The target is a DUF3325 domain-containing protein from Acetobacteraceae. Its site is a set of largely hydrophobic helices and the loops beside them.

Target sequence: MSAFFLSALLLSVSAYIHTLSQDPAMRPANPIADQFWRGLSYLCLAGWVLIILRGFYDRHWADGLAALLGSFAVNWWFGHRGPKRTWPGISMLFGVVGLGLATYSFLYE

Starting minibinder, 83 residues: DNFFEDFFFAGGYPEGLSFKERRAIRKALRKAAIKRVKEKIKNGISSVLDFLEFLADIHEIINSLIGDALDDALEEAEEKAAQ

Predicted starting complex, target first:
Amino acid sequence: MSAFFLSALLLSVSAYIHTLSQDPAMRPANPIADQFWRGLSYLCLAGWVLIILRGFYDRHWADGLAALLGSFAVNWWFGHRGPKRTWPGISMLFGVVGLGLATYSFLYE
Amino acid sequence: DNFFEDFFFAGGYPEGLSFKERRAIRKALRKAAIKRVKEKIKNGISSVLDFLEFLADIHEIINSLIGDALDDALEEAEEKAAQ
């Protein structure tokens, strides 16, 4: 699985999980963590948009379409399994790794 | 409570929600996101942060609609298998 495709999935899931932070019970108890997660989520969303646009305009359009559809499919999969207490940490992890892979994809792929 | 748990885990989230409860929550969040998008269109977008919030709300709405469509397809398949 390429860094392009994996980064798209990870960034999408990270941003999607953060939408549950509208429920205060889903927020971490540490207020610094809450702020970090919010900022990271915005970066992940921006990064996701850029990776998808690159797929359509700087790679084969089929790559962009696959990343887009895969992003929404994986978001559904996580939502279907249900929210869990571990989701803030998972979102942060996926966001950091996804941003790193997106950076790698832009520089070397 | 330790630092690790307070940083990476939800503070008060009850686990064990049913499939129907999770769908209801997703629909409620979508309705709120649609309301925020409508307000931003009416009032205008005045900052980079407003724009990012607008994009996040759009992303949430699309995920919610696709998720409902896939959940509907899954329910139809389960009904068919039970016949």

The binder's first helix meets target A33, F36, G89 and M92, and the loop after it runs along target A25–R27 and P83–P88. Helix 2 reaches target L20, Q22 and H80, while helix 3 crosses target Y42, Y16, F72 and W76.

All structures and binding outcomes here come from prediction, and none from experiment. Each mutant is built on and compared with the parent sequence, meaning the best design so far. Changes always refer to the binder.

## Mutant 1: F8K/L52Q/I66N

In helix 1, F8 rests on target G89 and M92. In helix 3, L52 touches target Y42 and I66 touches target F72. F8K/L52Q/I66N on the target: a large predicted impairment.

No reliable pose emerges, so new contacts cannot be read. Making three hydrophobic contact residues polar is a plausible cause. The parent sequence stays.

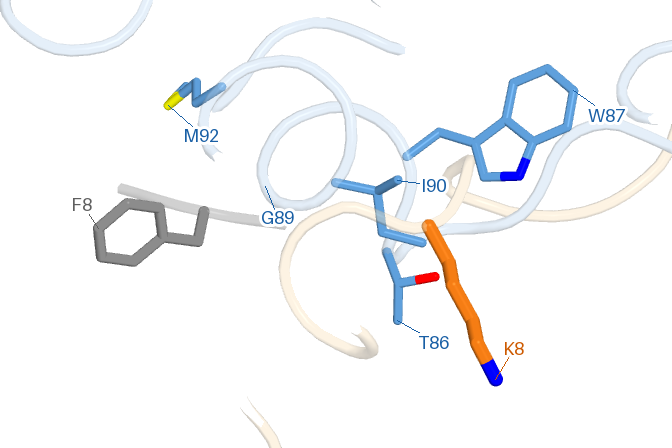
F8K, with the mutant laid onto the parent's pose, showing the old side chain in gray, the new in orange, and target T86, G89 and M92 in blue. In every panel, a dashed line is a polar contact in that particular model; only those that persist from model to model count as bonds in the text.

## Mutant 2: F7E

F7, in helix 1, sits against target A33, F36 and M92. According to the prediction, F7E makes the binder worse at holding the target.

E7 finds no lasting contact, and binder D6 loses its backbone hydrogen bonds, although binder F4 gains some packing. A carboxylate probably suits this nonpolar patch poorly. F7 stays.

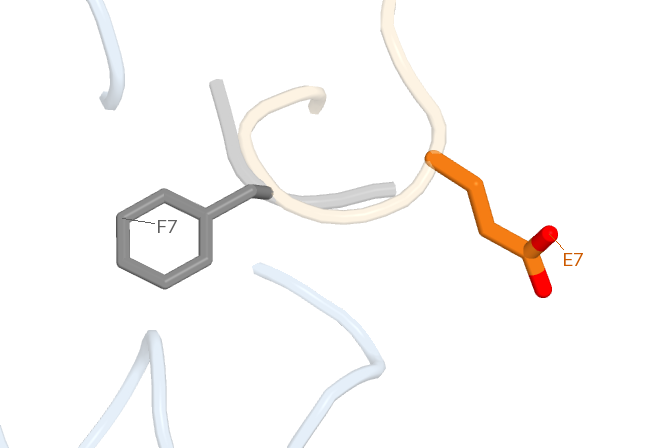
F7E, with the old binder laid onto the new pose and no target residue near enough to draw.

## Mutant 3: L29N/H59F

L29 in helix 2 touches target L20 and Q22; H59 in helix 3 lies among target Y16, L45 and W48. Predicted affinity following L29N/H59F turns out higher.

F59 keeps the histidine's partners and adds target S12 and A15. N29 only grazes target L20, and hydrogen bonds to target Q22 disappear. The nonpolar ring may fill its pocket better, though neither change is tested alone. This becomes the parent sequence.

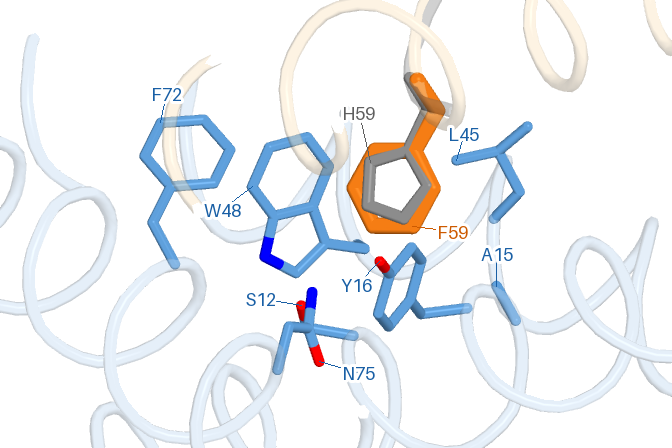
H59F among target S12, A15, Y16, L45 and W48.

## Mutant 4: F7Y/L70V

F7 covers target A33, F36 and M92, and L70 in helix 3 leans on target W76. Computed against the parent sequence, F7Y/L70V is negative for binding.

Y7 touches target N30 and A33 but leaves F36 and M92, while V70 still meets target W76. The hydroxyl may be awkward to bury, or valine too short. Neither is kept.

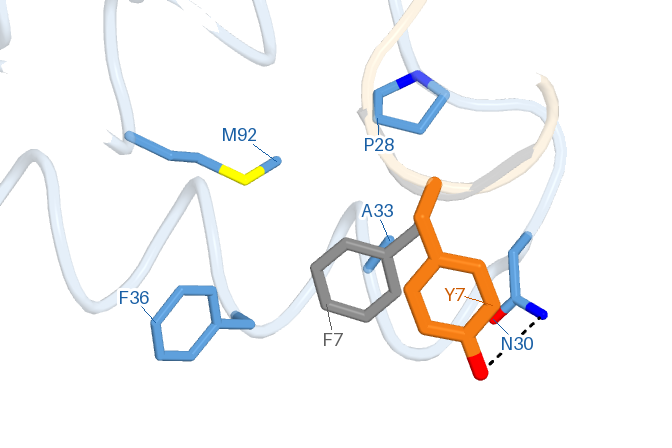
F7Y near target N30, A33, F36 and M92.

## Mutant 5: A10L/S64A

Loop residue A10 nestles among target M26, R85 and P88, hydrogen-bonding to the R85 backbone. S64 in helix 3 skims target Y16. A10L/S64A behaves in the model as a compromised binder.

L10 keeps the same partners and A64 has none, but binder G11 and G12 lose their backbone bonds to target A25. Leucine's bulk may displace the loop. The mutant is dropped.

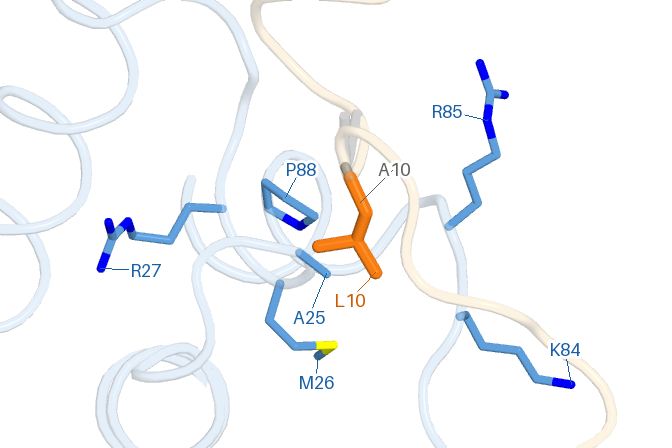
A10L beside target A25, M26, R85 and P88.

## Mutant 6: E60F

E60, in helix 3, lies against target T19. E60F on the target: a predicted improvement.

F60 retains target T19 and adds Y16, and binder N29 settles against target Q22. An aromatic ring likely covers this surface better than a charged group that prefers water. E60F joins the parent sequence.

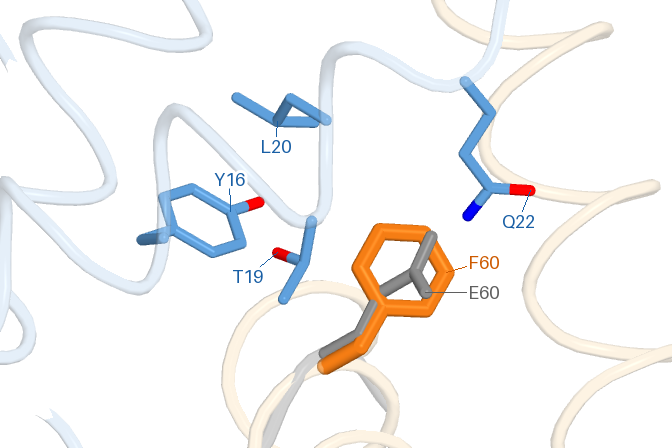
E60F with target Y16, T19, L20 and Q22.

## Mutant 7: A10F/D71S

A10 sits between target M26, R85 and P88; D71 in helix 3 hydrogen-bonds to target W76 and H80. According to the prediction, A10F/D71S makes the binder far worse at holding the target.

F10 reaches further, to target W37 and W87 among others, while S71 loses the bond to target H80. Extra contacts need not help: the ring may strain the loop, and the lost bond may also matter. Both changes are discarded.

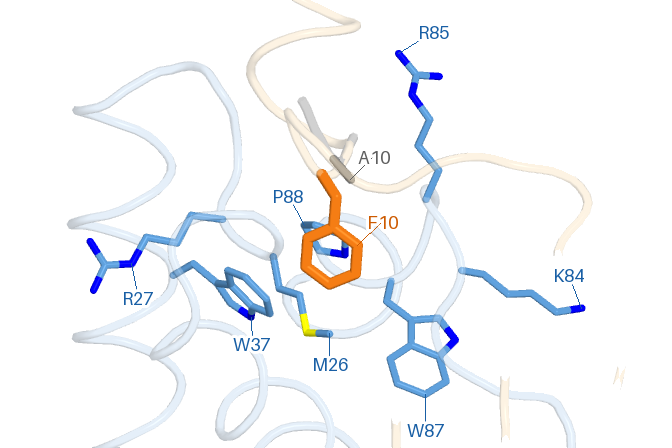
A10F among target M26, W37, R85, W87 and P88.

## Mutant 8: F3I/F60Y

F3 in helix 1 brushes target N30, and F60 covers target Y16 and T19. Modelled affinity following F3I/F60Y turns out much lower.

I3 has no stable contact, and Y60 keeps the same partners. The contacts do not explain so large a drop. The parent sequence stands.

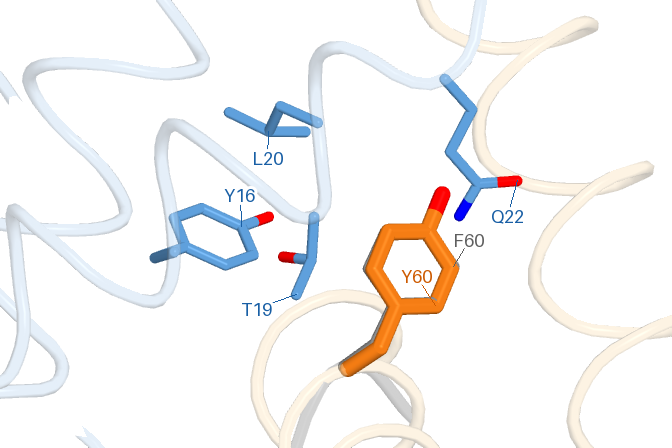
F60Y beside target Y16, T19, L20 and Q22.

## Mutant 9: G11Q/R22D/F59Y

Loop residue G11 bonds to the backbone of target R27. R22 in helix 2 bonds to the backbone of target H80 and touches G82 and P83. F59 fills the pocket by target W48. Computed against the parent sequence, G11Q/R22D/F59Y is strongly negative for binding.

Q11 gains contacts and Y59 hydrogen-bonds to target S12 and N75, but D22 merely grazes target P83. Losing arginine's reach, losing glycine's flexibility or burying a hydroxyl could each outweigh the gains. None is kept.

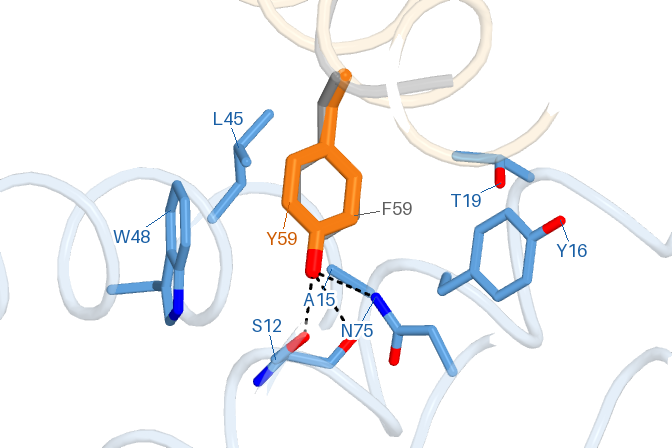
F59Y among target S12, Y16, L45, W48 and N75.

## Mutant 10: D6Y/R26A/L52W

D6 in helix 1 makes backbone bonds with target A29 and N30. R26 in helix 2 touches target L20, and L52 touches target Y42. D6Y/R26A/L52W behaves in the model as a severely compromised binder.

Y6 loses the backbone bonds and A26 loses its contact, while W52 adds target A46. The losses probably dominate. The parent sequence is unchanged.

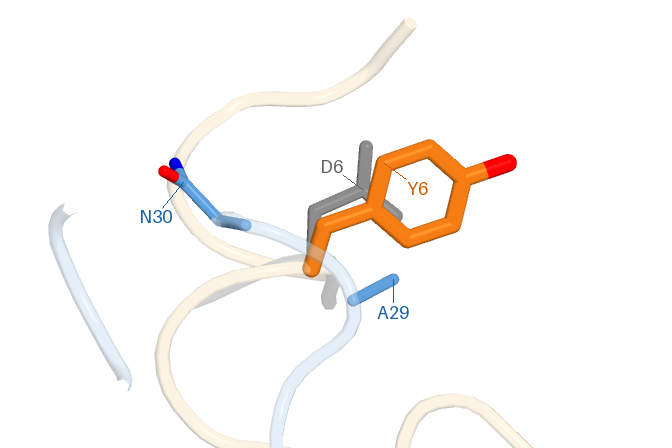
D6Y next to target A29 and N30.

## Mutant 11: A10D

A10 is tucked against target M26, R85 and P88. A10D on the target: a large predicted impairment.

D10 loses that packing and the bonds to target R85, only skimming target R27–A29. Despite the nearby arginine, this snug spot seems to reject a carboxylate. Alanine stays.

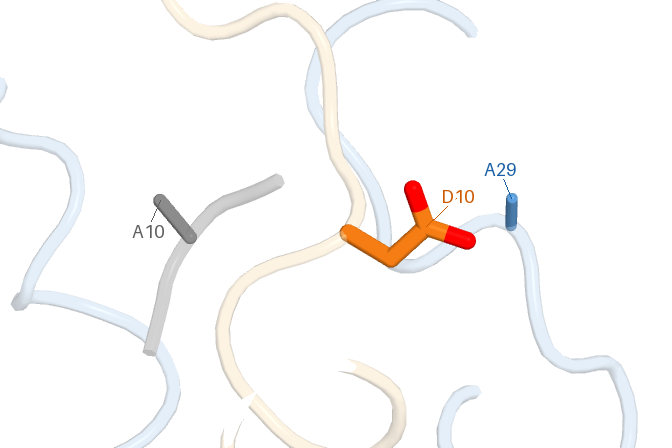
A10D near target A29, with the old binder laid onto the new pose.

## Mutant 12: N29G/L70I

N29 touches target Q22, and L70 touches target W76. According to the prediction, N29G/L70I makes the binder much worse at holding the target.

G29 loses its contact, I70 keeps target W76, and contacts along helix 2 shift. Glycine may destabilize that helix, though isoleucine's share is unknown. Neither carries forward.

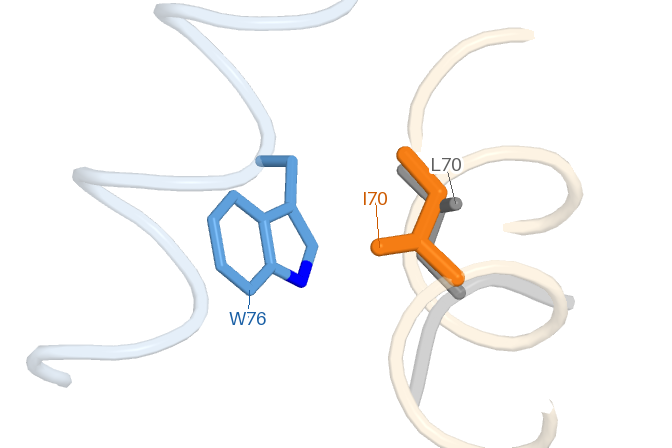
L70I against target W76.

## Mutant 13: F7L/E53Q

F7 lies on target A33, F36 and M92; E53 in helix 3 just reaches target Y42. Predicted affinity following F7L/E53Q turns out lower.

Q53 gains a hydrogen bond to target Y42, but L7, like tyrosine earlier, gives up target F36 and M92. Hydrophobicity alone seems insufficient without phenylalanine's shape. The mutant is set aside.

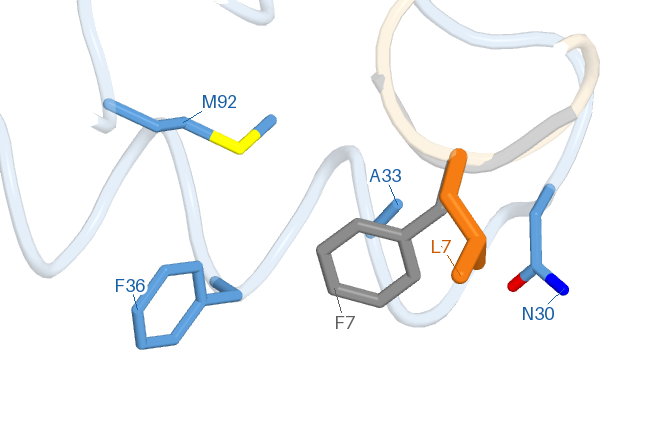
F7L near target N30, A33, F36 and M92.

## Mutant 14: F8L/R22M/L55K

F8 rests on target G89 and M92, R22 bonds to the backbone of target H80, and L55 in helix 3 brushes target L45. Computed against the parent sequence, F8L/R22M/L55K is strongly negative for binding.

L8 loses target M92. M22 adds target L20 but lacks the hydrogen bond, and K55 brings a charge near nonpolar target L45 and A46. Any of these could contribute, and all are dropped.

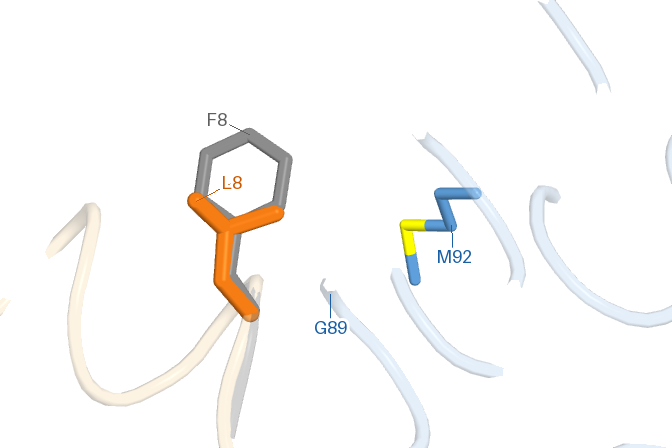
F8L with target G89 and M92.

## Mutant 15: F9Q

F9, at the start of the loop, lies along target R85 and T86. F9Q behaves in the model as a weaker binder.

Q9 makes only glancing contacts. Binder E5 loses its salt bridge to target R85, and binder G11 and G12 lose backbone bonds, although binder Y13 gains contacts. The ring probably helps position the loop. F9 stays.

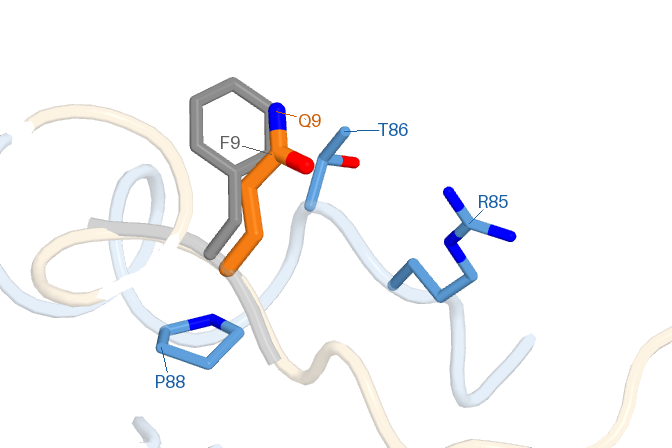
F9Q beside target R85, T86 and P88.

## Mutant 16: D6T/A32E/V48P

D6 bonds through its backbone to target A29 and N30. A32 in helix 2 and V48 in helix 3 have no lasting target contact. D6T/A32E/V48P on the target: a predicted improvement.

T6 keeps only the bond to target N30, E32 and P48 remain off the interface, and binder F7 gains target I32. The contacts explain little, and an effect on the binder's own fold is possible. All three enter the parent sequence.

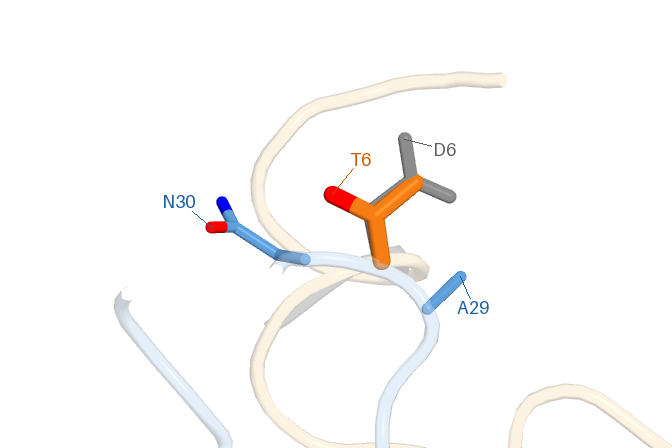
D6T next to target A29 and N30.

## Mutant 17: F8Y/F60M

F8 touches target G89 and M92, and F60 now spans target Y16, T19 and L20. According to the prediction, F8Y/F60M loosens the binder's hold on the target.

Y8 preserves its contacts, whereas M60 retains only target T19. Lost aromatic coverage is a likely cause, though a cost from Y8 cannot be excluded. Neither is kept.

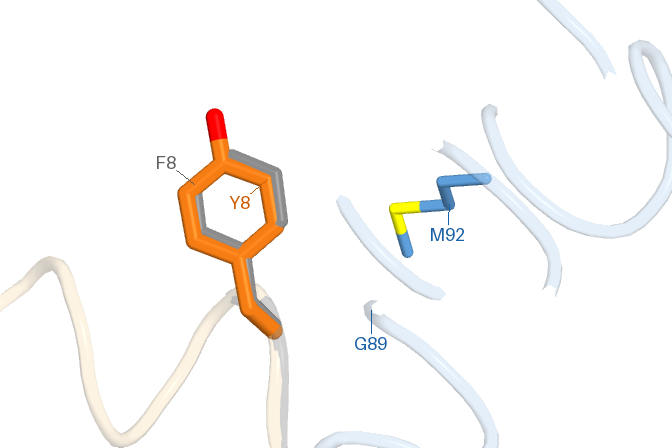
F8Y against target G89 and M92.

## Mutant 18: A10G/G11P/F60M

A10 contacts target M26, R85 and P88, G11 bonds to the backbone of target R27, and F60 covers target Y16, T19 and L20. Computed affinity following A10G/G11P/F60M turns out far lower.

G10 keeps its backbone bonds but loses its packing. P11, lacking an amide hydrogen, trades its bond for contact with target A25, and M60 again touches only target T19. The loop and helix 3 probably both suffer. The parent sequence stays.

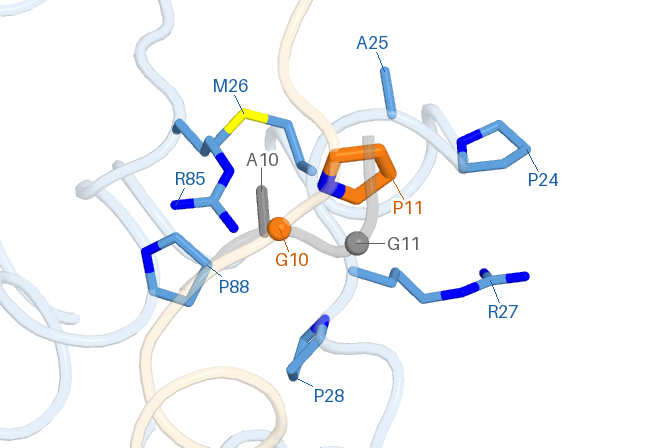
A10G/G11P among target A25, M26, R27, R85 and P88.

## The resulting design

The best design is mutant 16, carrying D6T/L29N/A32E/V48P/H59F/E60F. It is predicted to bind far better than the start, with a confidently modelled interface.

Final sequence: DNFFETFFFAGGYPEGLSFKERRAIRKANRKEAIKRVKEKIKNGISSPLDFLEFLADIFFIINSLIGDALDDALEEAEEKAAQ

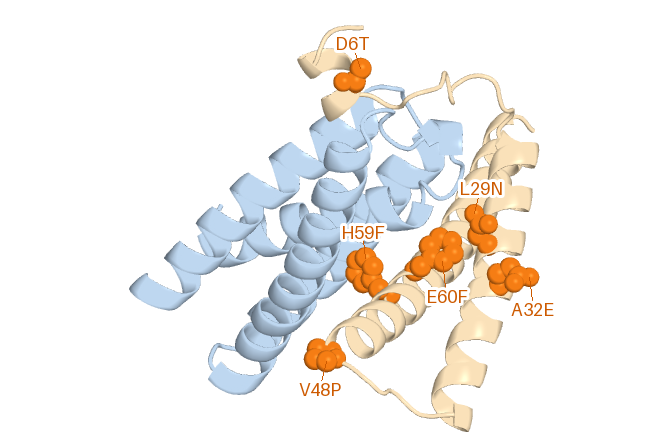
The final complex, with the target pale blue, the binder pale orange, and side chains that differ from the start as orange spheres.

## What this target wants

The predictions favor phenylalanine at two separate patches. In helix 3, binder F59 fills the pocket of target S12, A15, Y16, L45 and W48, and binder F60 covers target Y16, T19 and L20. Near the binder's N-terminus, F7 and F8 share target M92, and binder F9 lies on target R85 and T86. Single changes support phenylalanine at 7, 9 and 60; the evidence at 8 and 59 comes from combinations.

In the binder's loop, they favor alanine at 10, small enough to fit yet able to pack, followed by glycines that bond to the target's backbone. The best design also keeps binder R22 against target G82 and P83, aliphatic residues at 52, 66 and 70 against target aromatics, and polar links from binder E5, N63 and D71 to target R85, N75 and W76/H80, respectively.

The predictions disfavor acidic residues at binder positions 7 and 10 and glutamine at 9. Mutants with a bulky residue at 10, glycine at 29, or tyrosine, leucine or methionine replacing an interface phenylalanine also fare worse, though always alongside other changes. Close nonpolar fit and an undisturbed loop appear to matter more than simply adding contacts.